Variants of a minibinder against a PAS domain-containing protein

The target is a PAS domain-containing protein from Rhodospirillales.

Target sequence: MLIPHGDFKVARIVKSDFMDIGDLDVPGLLKAHGYWDKVRAGRVGPPRREFRLEALPAEVIPCMAVVDFIGPPLDFYYRFFGTRMVEVAGQELTGRRYHADNISGYGFVNAEIFPIMIEQRRPICSRTQWVSVRGLDITTTTVRLPLSEDGETITGGVTANNFQTGHI

Starting binder: MDPLMKIVLKRMVKRFSRYLKRNFGVDISDEDLYREIEEYAKKNGIGLMSGFFIYMEKKINELMR

This is the structural model for those sequences.
């Protein structure tokens, strides 16, 4: 169990909404989606090996994660967790499994949004207003992009994020 | 609340319920826990999502003491 003794703290979501990808207003996330759409070539998503992070702008890569889906029950293995993600989440997840019963840290809400992406078989965009454990108001805009090793079954996902100070 | 985000919230409550049982031996149904969180949010004049996280933090800290 990862619970610290005597002082349990969580980052707190104030508000979170799904949004249409057509309303996405963050250039780096649009580039990530555009690249994904190109390489998937009509499939529900590209195989992980075909989604090459180095094809994306250098400023976007630190704000991305690449995840393998494991299970059932659904669980997550992080193949890549960008340096900005580490700074914001307060933990490194690259090469680590996020367990389904974990209720703290970066992956808690993310673990419950990925099933929506899987069910809808398409990218999911969201905007979340939250408060960090240090009390900073942050707005995070996220695009989640399916990965599929066989072009039909969604076997993983990519997140690309934008972090802004404040709630809007 | 976004209808899909409400589904996410209910899934989070279910996970929290299982966590309470596994780690503290607290038996509370998903429905009852959701209701407690709703009441907490209402009493404190805050949104349900915010209320969930504040309630969870407080509850776990109470059980750890």
């Amino acid at each position: 169990m990862l619970i610290p003794h005597g002082d349990f703290k969580v980052a707190r979501i104030v508000k979170s909404d799904f949004m249409d990808i057509g309303d996405l207003d963050v250039p780096g996330l649009l580039k990530a989606h555009g690249y994904w759409d190109k390489v998937r070539a009509g499939r529900v998503g590209p195989p992980r090996r075909e989604f090459r992070l180095e094809a994306l702008p250098a400023e976007v890569i630190p704000c991305m994660a690449v995840v393998d889906f494991i299970g059932p029950p659904l669980d997550f293995y992080y193949r890549f967790f960008g340096t900005r993600m580490v700074e914001v989440a307060g933990q490194e997840l690259t090469g680590r499994r996020y367990h389904a019963d974990n209720i703290s840290g970066y992956g808690f809400v993310n673990a419950e949004i990925f099933p929506i992406m899987i069910e809808q078989r398409r990218p999911i965009c969201s905007r979340t207003q939250w408060v960090s454990v240090r009390g900073l108001d942050i707005t995070t805009t996220t695009v989640r992009l399916p990965l599929s090793e066989d072009g039909e079954t969604i076997t993983g996902g990519v997140t690309a994020n934008n972090f802004q100070t404040g709630h809007i | 609340m976004d209808p899909l985000m409400k589904i996410v919230l209910k899934r989070m409550v279910k996970r929290f319920s299982r966590y309470l049982k596994r780690n503290f031996g607290v038996d509370i149904s998903d429905e009852d826990l959701y209701r407690e969180i709703e009441e907490y949010a209402k009493k404190n004049g805050i949104g349900l999502m915010s209320g969930f996280f504040i309630y969870m933090e407080k509850k776990i800290n109470e059980l750890m003491r």

All structures and effects on binding are computed from a model's assessment of the interface, not measured.

Trial 1. F16L+N61F is applied to the starting binder, the initial reference. Binder F16 grazes target I103, while binder N61 rests against target F8 and hydrogen-bonds to its backbone. The calculation strongly disfavors the pair, and no reliable complex emerges. Phenylalanine cannot make asparagine's side-chain hydrogen bond, a plausible cause, although F16L may contribute.

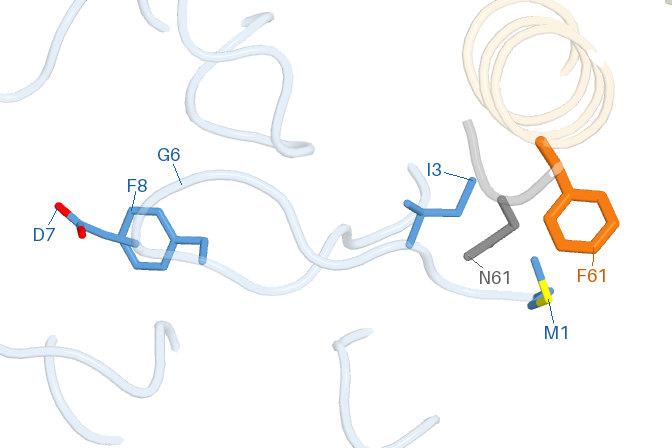
N61F near target I3, D7 and F8, with the old side chain gray, the new one orange and target residues blue. Only one of the repeated predictions is pictured each time, with dashes for its possible hydrogen bonds; some don't hold up in repeat predictions, and the text doesn't count them.

Trial 2. L4F+F53L alters two hydrophobic contacts: binder L4 lies against target F18 and I116, and binder F53 against target V10, R12, I13, F108 and V109. The result is a large predicted loss. The binder's placement becomes uncertain; leucine may underfill the ring's site, or phenylalanine may crowd position 4.

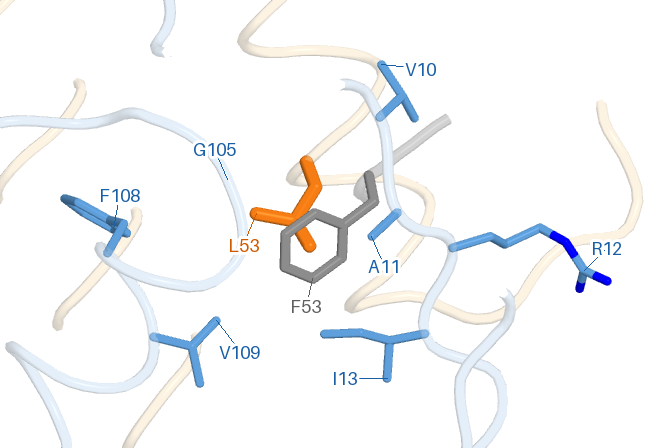
F53L among target V10, R12, I13, F108 and V109.

Trial 3. S50A changes a helix 3 serine that shares a backbone-to-backbone hydrogen bond with target I13. The edit is predicted to be neutral and is not kept. Alanine only brushes target I13 and V14, and binder D2 loses both its hydrogen bond to target F18 and its proximity to the like-charged target D17. The serine hydroxyl appears dispensable.

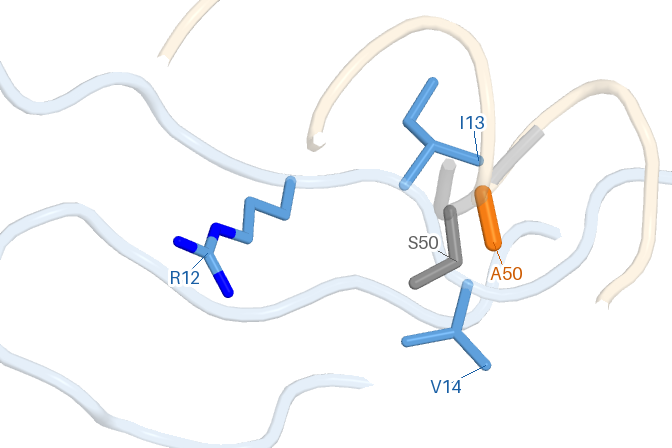
S50A beside target R12, I13 and V14.

Trial 4. M12L+Y19F edits helix 1, where M12 contacts target F108, V109 and E112, and Y19 contacts target M1 and I103. The variant ranks higher and becomes the reference. Leucine keeps methionine's partners, while phenylalanine retains only target I103. A less flexible side chain at 12 or a less polar one at 19 may suit this largely hydrophobic surface.

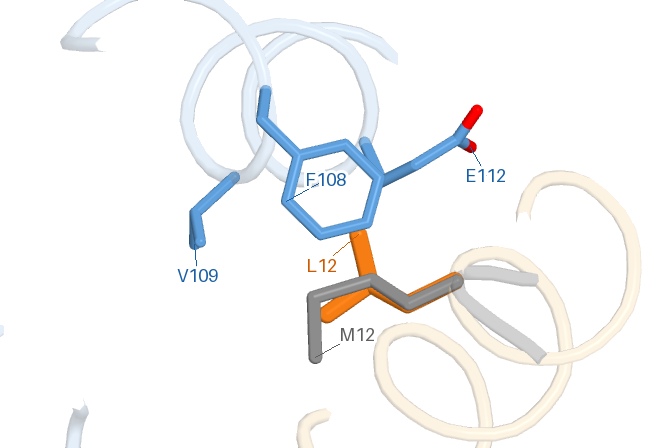
M12L with target F108, V109 and E112.

Trial 5. L12H replaces the leucine now seated against target F108, V109 and E112. It is predicted to be strongly deleterious, with no dependable binding mode. Since the edit stands alone, position 12 is implicated directly: a polar imidazole probably cannot repay the cost of shedding water beside nonpolar side chains.

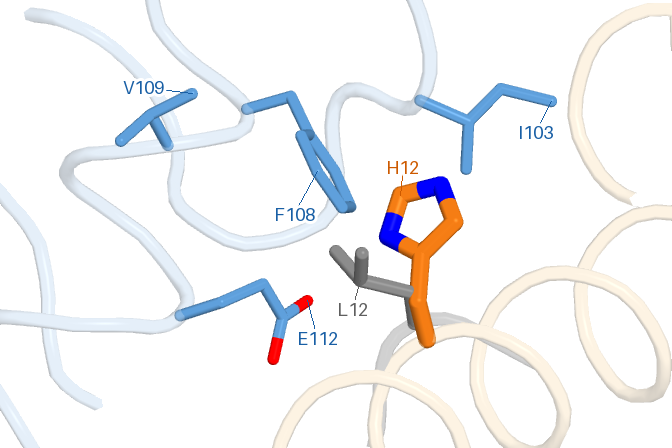
L12H near target I103, F108, V109 and E112.

Trial 6. M5S+F52G changes binder M5, which lies along target S16, D17 and F18, and binder F52, which meets target F108. The variant ranks far lower. S5 barely reaches target F18, G52 has no consistent partner, and the binder shifts, parting its V8 from target E112 and I113. Lost hydrophobic bulk is a likely cause, and glycine may also destabilize helix 3.

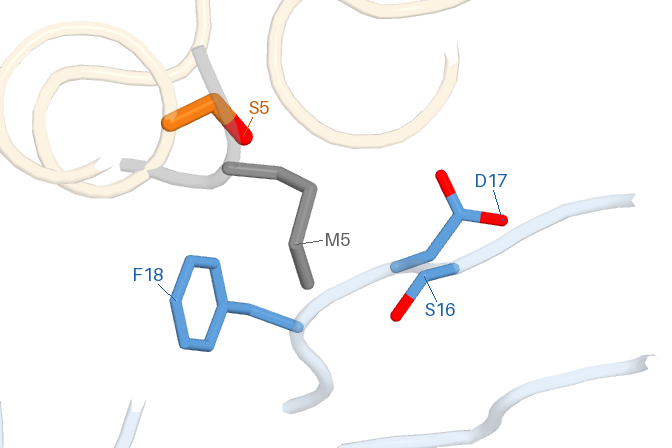
M5S alongside target S16, D17 and F18.

Trial 7. L4T+F53V substitutes binder L4, next to target F18 and I116, and binder F53, next to target R12, I13, F108 and V109. A large loss is predicted, and the complex is poorly defined. Both replacements are smaller and beta-branched, so they may reduce packing while fitting their helices less well.

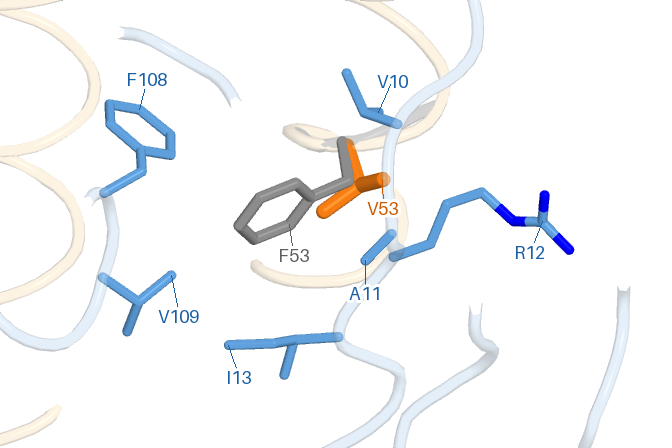
F53V overlaid on the reference pose, with target R12, I13, F108 and V109.

Trial 8. F53I+E57V edits successive turns of helix 3. Binder F53 contacts target R12, I13, F108 and V109; binder E57 touches target K9 and hydrogen-bonds to the backbone of target V10. The pair is heavily disfavored by the calculation, which cannot place the binder reliably. Removing the ring, the hydrogen bond or both could be responsible.

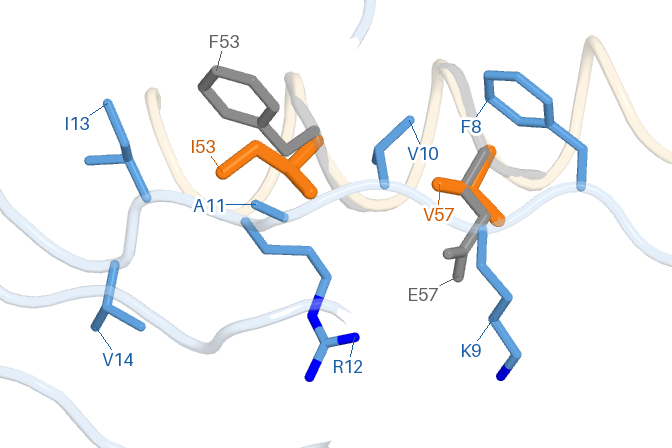
F53I+E57V overlaid on the reference pose, with target K9, V10, R12 and I13.

Trial 9. E57M changes only the glutamate that meets target K9 and the backbone of target V10. It ranks far below the reference and yields no credible bound arrangement. Methionine has comparable reach but no carboxylate, which suggests that this position depends on polar bonding more than on length.

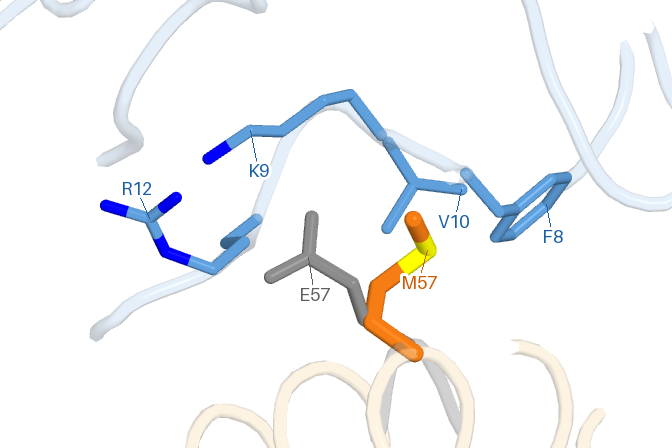
E57M overlaid on the reference pose, with target F8, K9, V10 and R12.

Trial 10. F19L+F24L replaces binder F19, which touches target I103, and binder F24, which has no persistent target contact. The ranking is essentially unchanged, so the reference stays. Both leucines reach target I3, and L19 still meets target I103. An aromatic ring seems unnecessary at 19, and the added contacts bring no evident benefit.

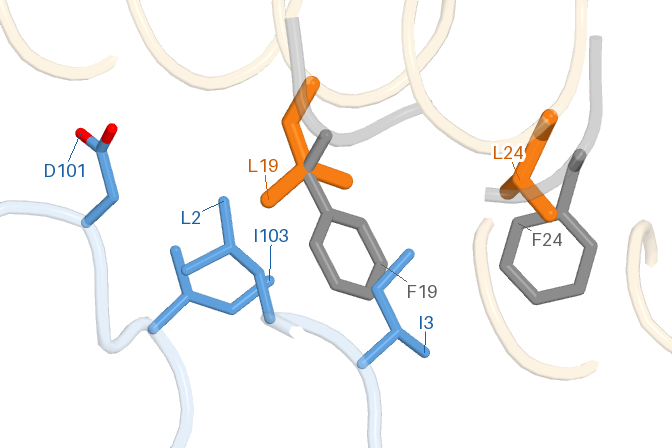
F19L+F24L near target L2, I3, D101 and I103.

Trial 11. R15G+M49Y involves both interface helices. Binder R15 forms a salt bridge with target E112, hydrogen-bonds to the backbone of target A100 and leans on target F108; binder M49 touches target I13. The predicted loss is large, leaving no trustworthy interface. Glycine removes arginine's polar network and may loosen the helix, though the bulkier tyrosine could also interfere.

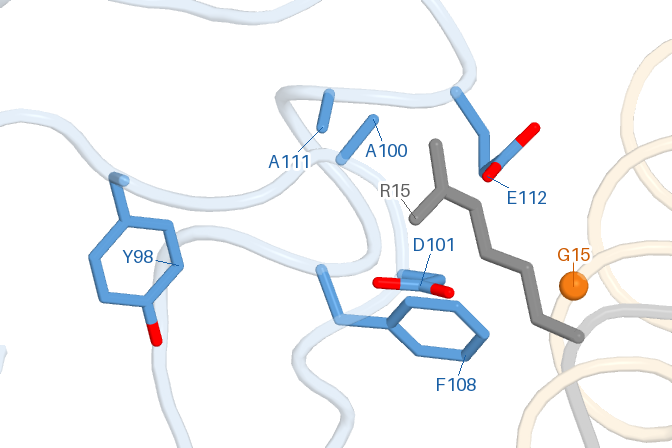
R15G among target A100, D101, F108 and E112.

Trial 12. L4F+F53R changes the leucine beside target F18 and I116 and the phenylalanine beside target R12, I13, F108 and V109. The calculation sharply disfavors this variant and gives no clear binding geometry. Arginine would bring positive charge into a mostly nonpolar site next to target R12, a likely penalty that cannot be separated from the effect of L4F.

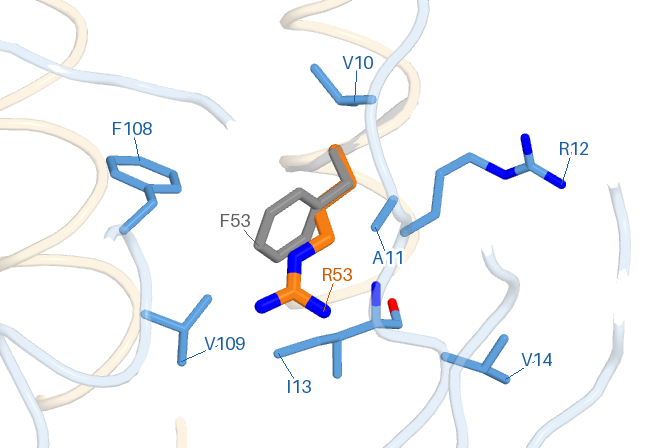
F53R overlaid on the reference pose, with target R12, I13, F108 and V109.

Trial 13. R11H+I54E alters binder R11, which touches target E112 and pairs with the charge of target E119, and binder I54, which rests on target R12. The variant ranks much lower. H11 hydrogen-bonds to target E112, and E54 forms a salt bridge with target R12. These additions may be outweighed by losing the E119 bridge and the packing of binder V8 and M56 against target I113 and F108, respectively.

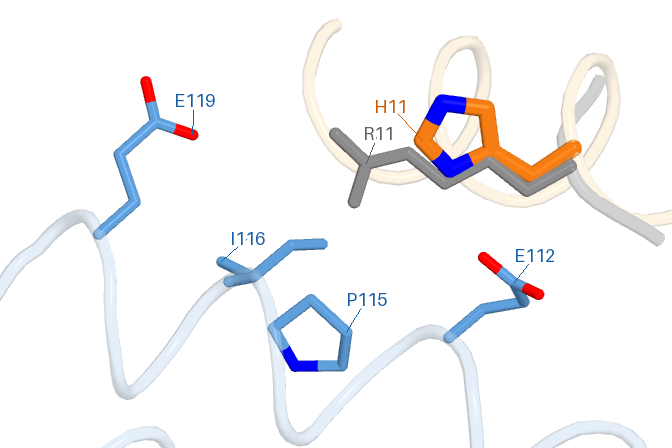
R11H with target E112, P115, I116 and E119.

Trial 14. L4R+M56Q replaces binder L4, against target F18 and I116, and binder M56, against target V10, I103 and F108. The combination is predicted to be deleterious. R4 keeps leucine's partners and hydrogen-bonds to target Q120, but approaches target R122; Q56 retains only target I103. Binder R11 switches its salt bridge from target E119 to E112. Charge repulsion and thinner hydrophobic packing may explain the decline.

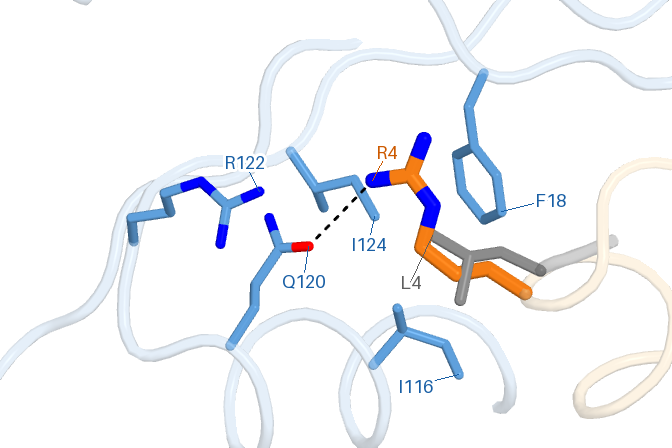
L4R near target F18, I116, Q120 and R122.

Trial 15. S50E changes the serine that touches target V14 and shares a backbone hydrogen bond with target I13. The calculation favors the edit, and it is carried forward. Glutamate preserves both contacts and adds a salt bridge with target R12. Given that alanine is neutral here, the complementary charge is a reasonable explanation.

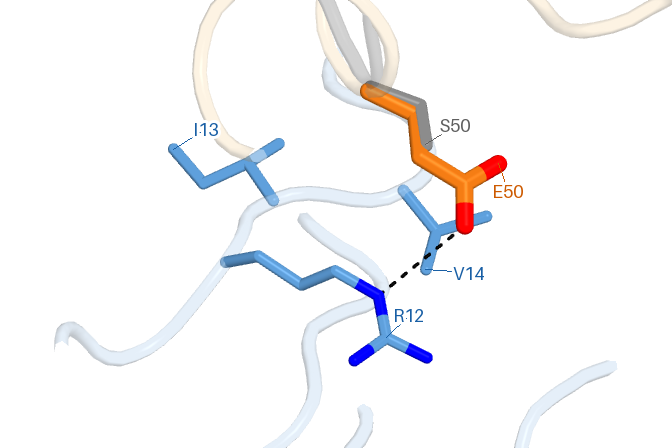
S50E beside target R12, I13 and V14.

Trial 16. D2S+F19I edits binder D2, a loop residue that touches target F18 and hydrogen-bonds to its backbone, and binder F19, which meets target I103. A predicted gain makes this variant the reference. S2 hydrogen-bonds to target D17, and I19 keeps the I103 contact. Binder R15 trades its bond to target A100 for a salt bridge with target D101, while binder E50 loses its bonds to target R12 and I13. Removing negative charge near target D17 may help, but neither edit is tested alone.

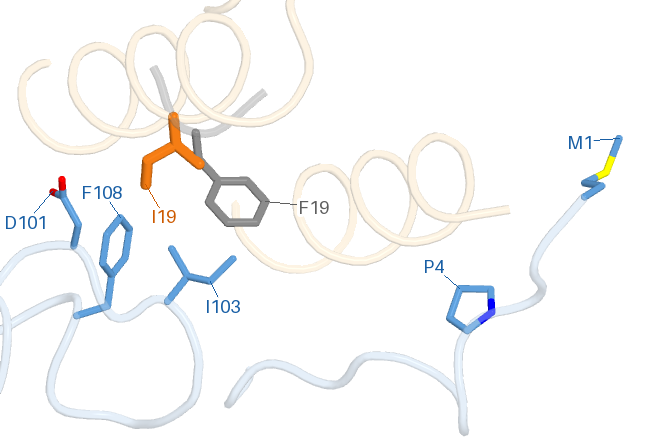
F19I among target P4, D101, I103 and F108.

Trial 17. R11Q+F53R substitutes binder R11, which contacts target E112 and bridges to target E119, and binder F53, now against target I13 and F108. The pair is predicted to be highly deleterious, and the binder has no well-defined placement. Glutamine cannot maintain the charge pair, and arginine is again likely to be mismatched with the hydrophobic site.

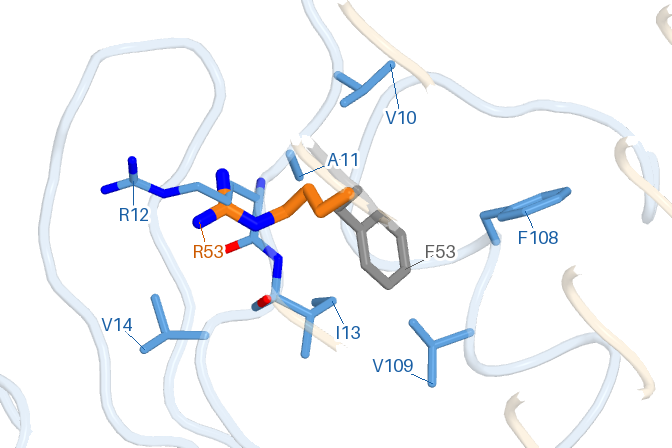
F53R overlaid on the reference pose, with target V10, R12, I13 and F108.

Trial 18. V8N+I19F changes binder V8, nestled among target F18, I113 and I116, and binder I19, adjacent to target I103. The variant ranks far lower, with no reliable contacts to examine. Earlier references accommodate F19, so burying a polar amide at position 8 is the likelier cause, although that edit is not isolated.

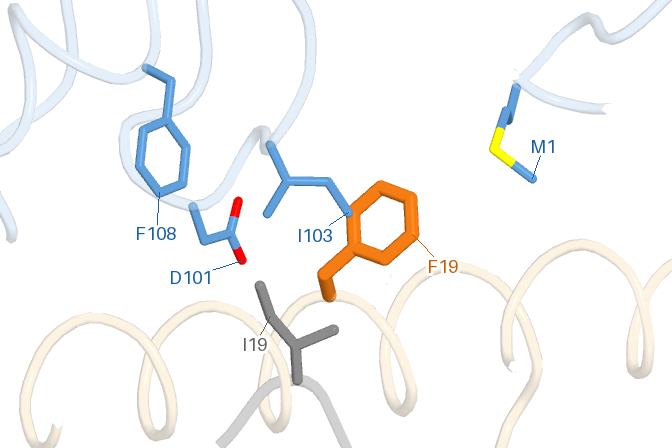
I19F near target M1, D101, I103 and F108.

The best design overall comes from trial 16. It carries D2S+M12L+Y19I+S50E, ranks far above the starting binder and has a confidently predicted interface.

Final binder: MSPLMKIVLKRLVKRFSRILKRNFGVDISDEDLYREIEEYAKKNGIGLMEGFFIYMEKKINELMR

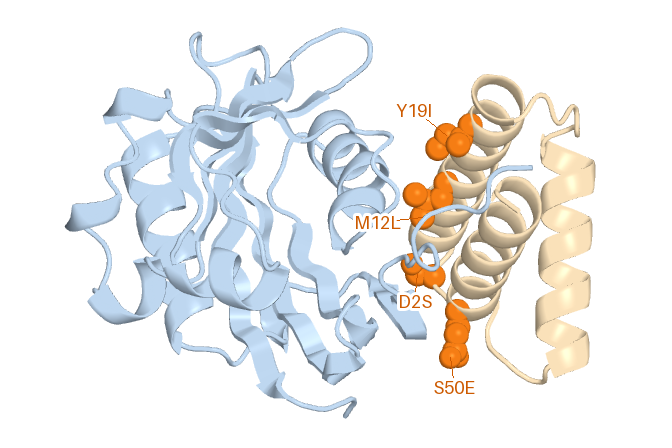
The final complex, with the target pale blue, the binder pale orange and side chains that differ from the start as orange spheres.

The predictions favor a binder that covers the target's hydrophobic surface with two helices. On helix 1, nonpolar L4, M5 and V8 cover the patch around target F18 and I116, L12 meets target F108, and a hydrophobic residue at 19 meets target I103. On helix 3, phenylalanine is preferred at 53, against target I13 and F108, although every replacement there is paired with another edit.

Around this core, the calculation favors glutamate at binder position 57 for the backbone of target V10. Glutamate is also favored at 50, near target R12, though its salt bridge is absent from the final model. Paired edits give less direct support for binder S2 at target D17, binder R11 at target E119, binder R15 at target D101 and E112, and binder N61 at the backbone of target F8. The predictions argue against putting polar or charged groups into the hydrophobic contacts, cutting large packing residues down to small ones, or trading established contacts for new polar bonds.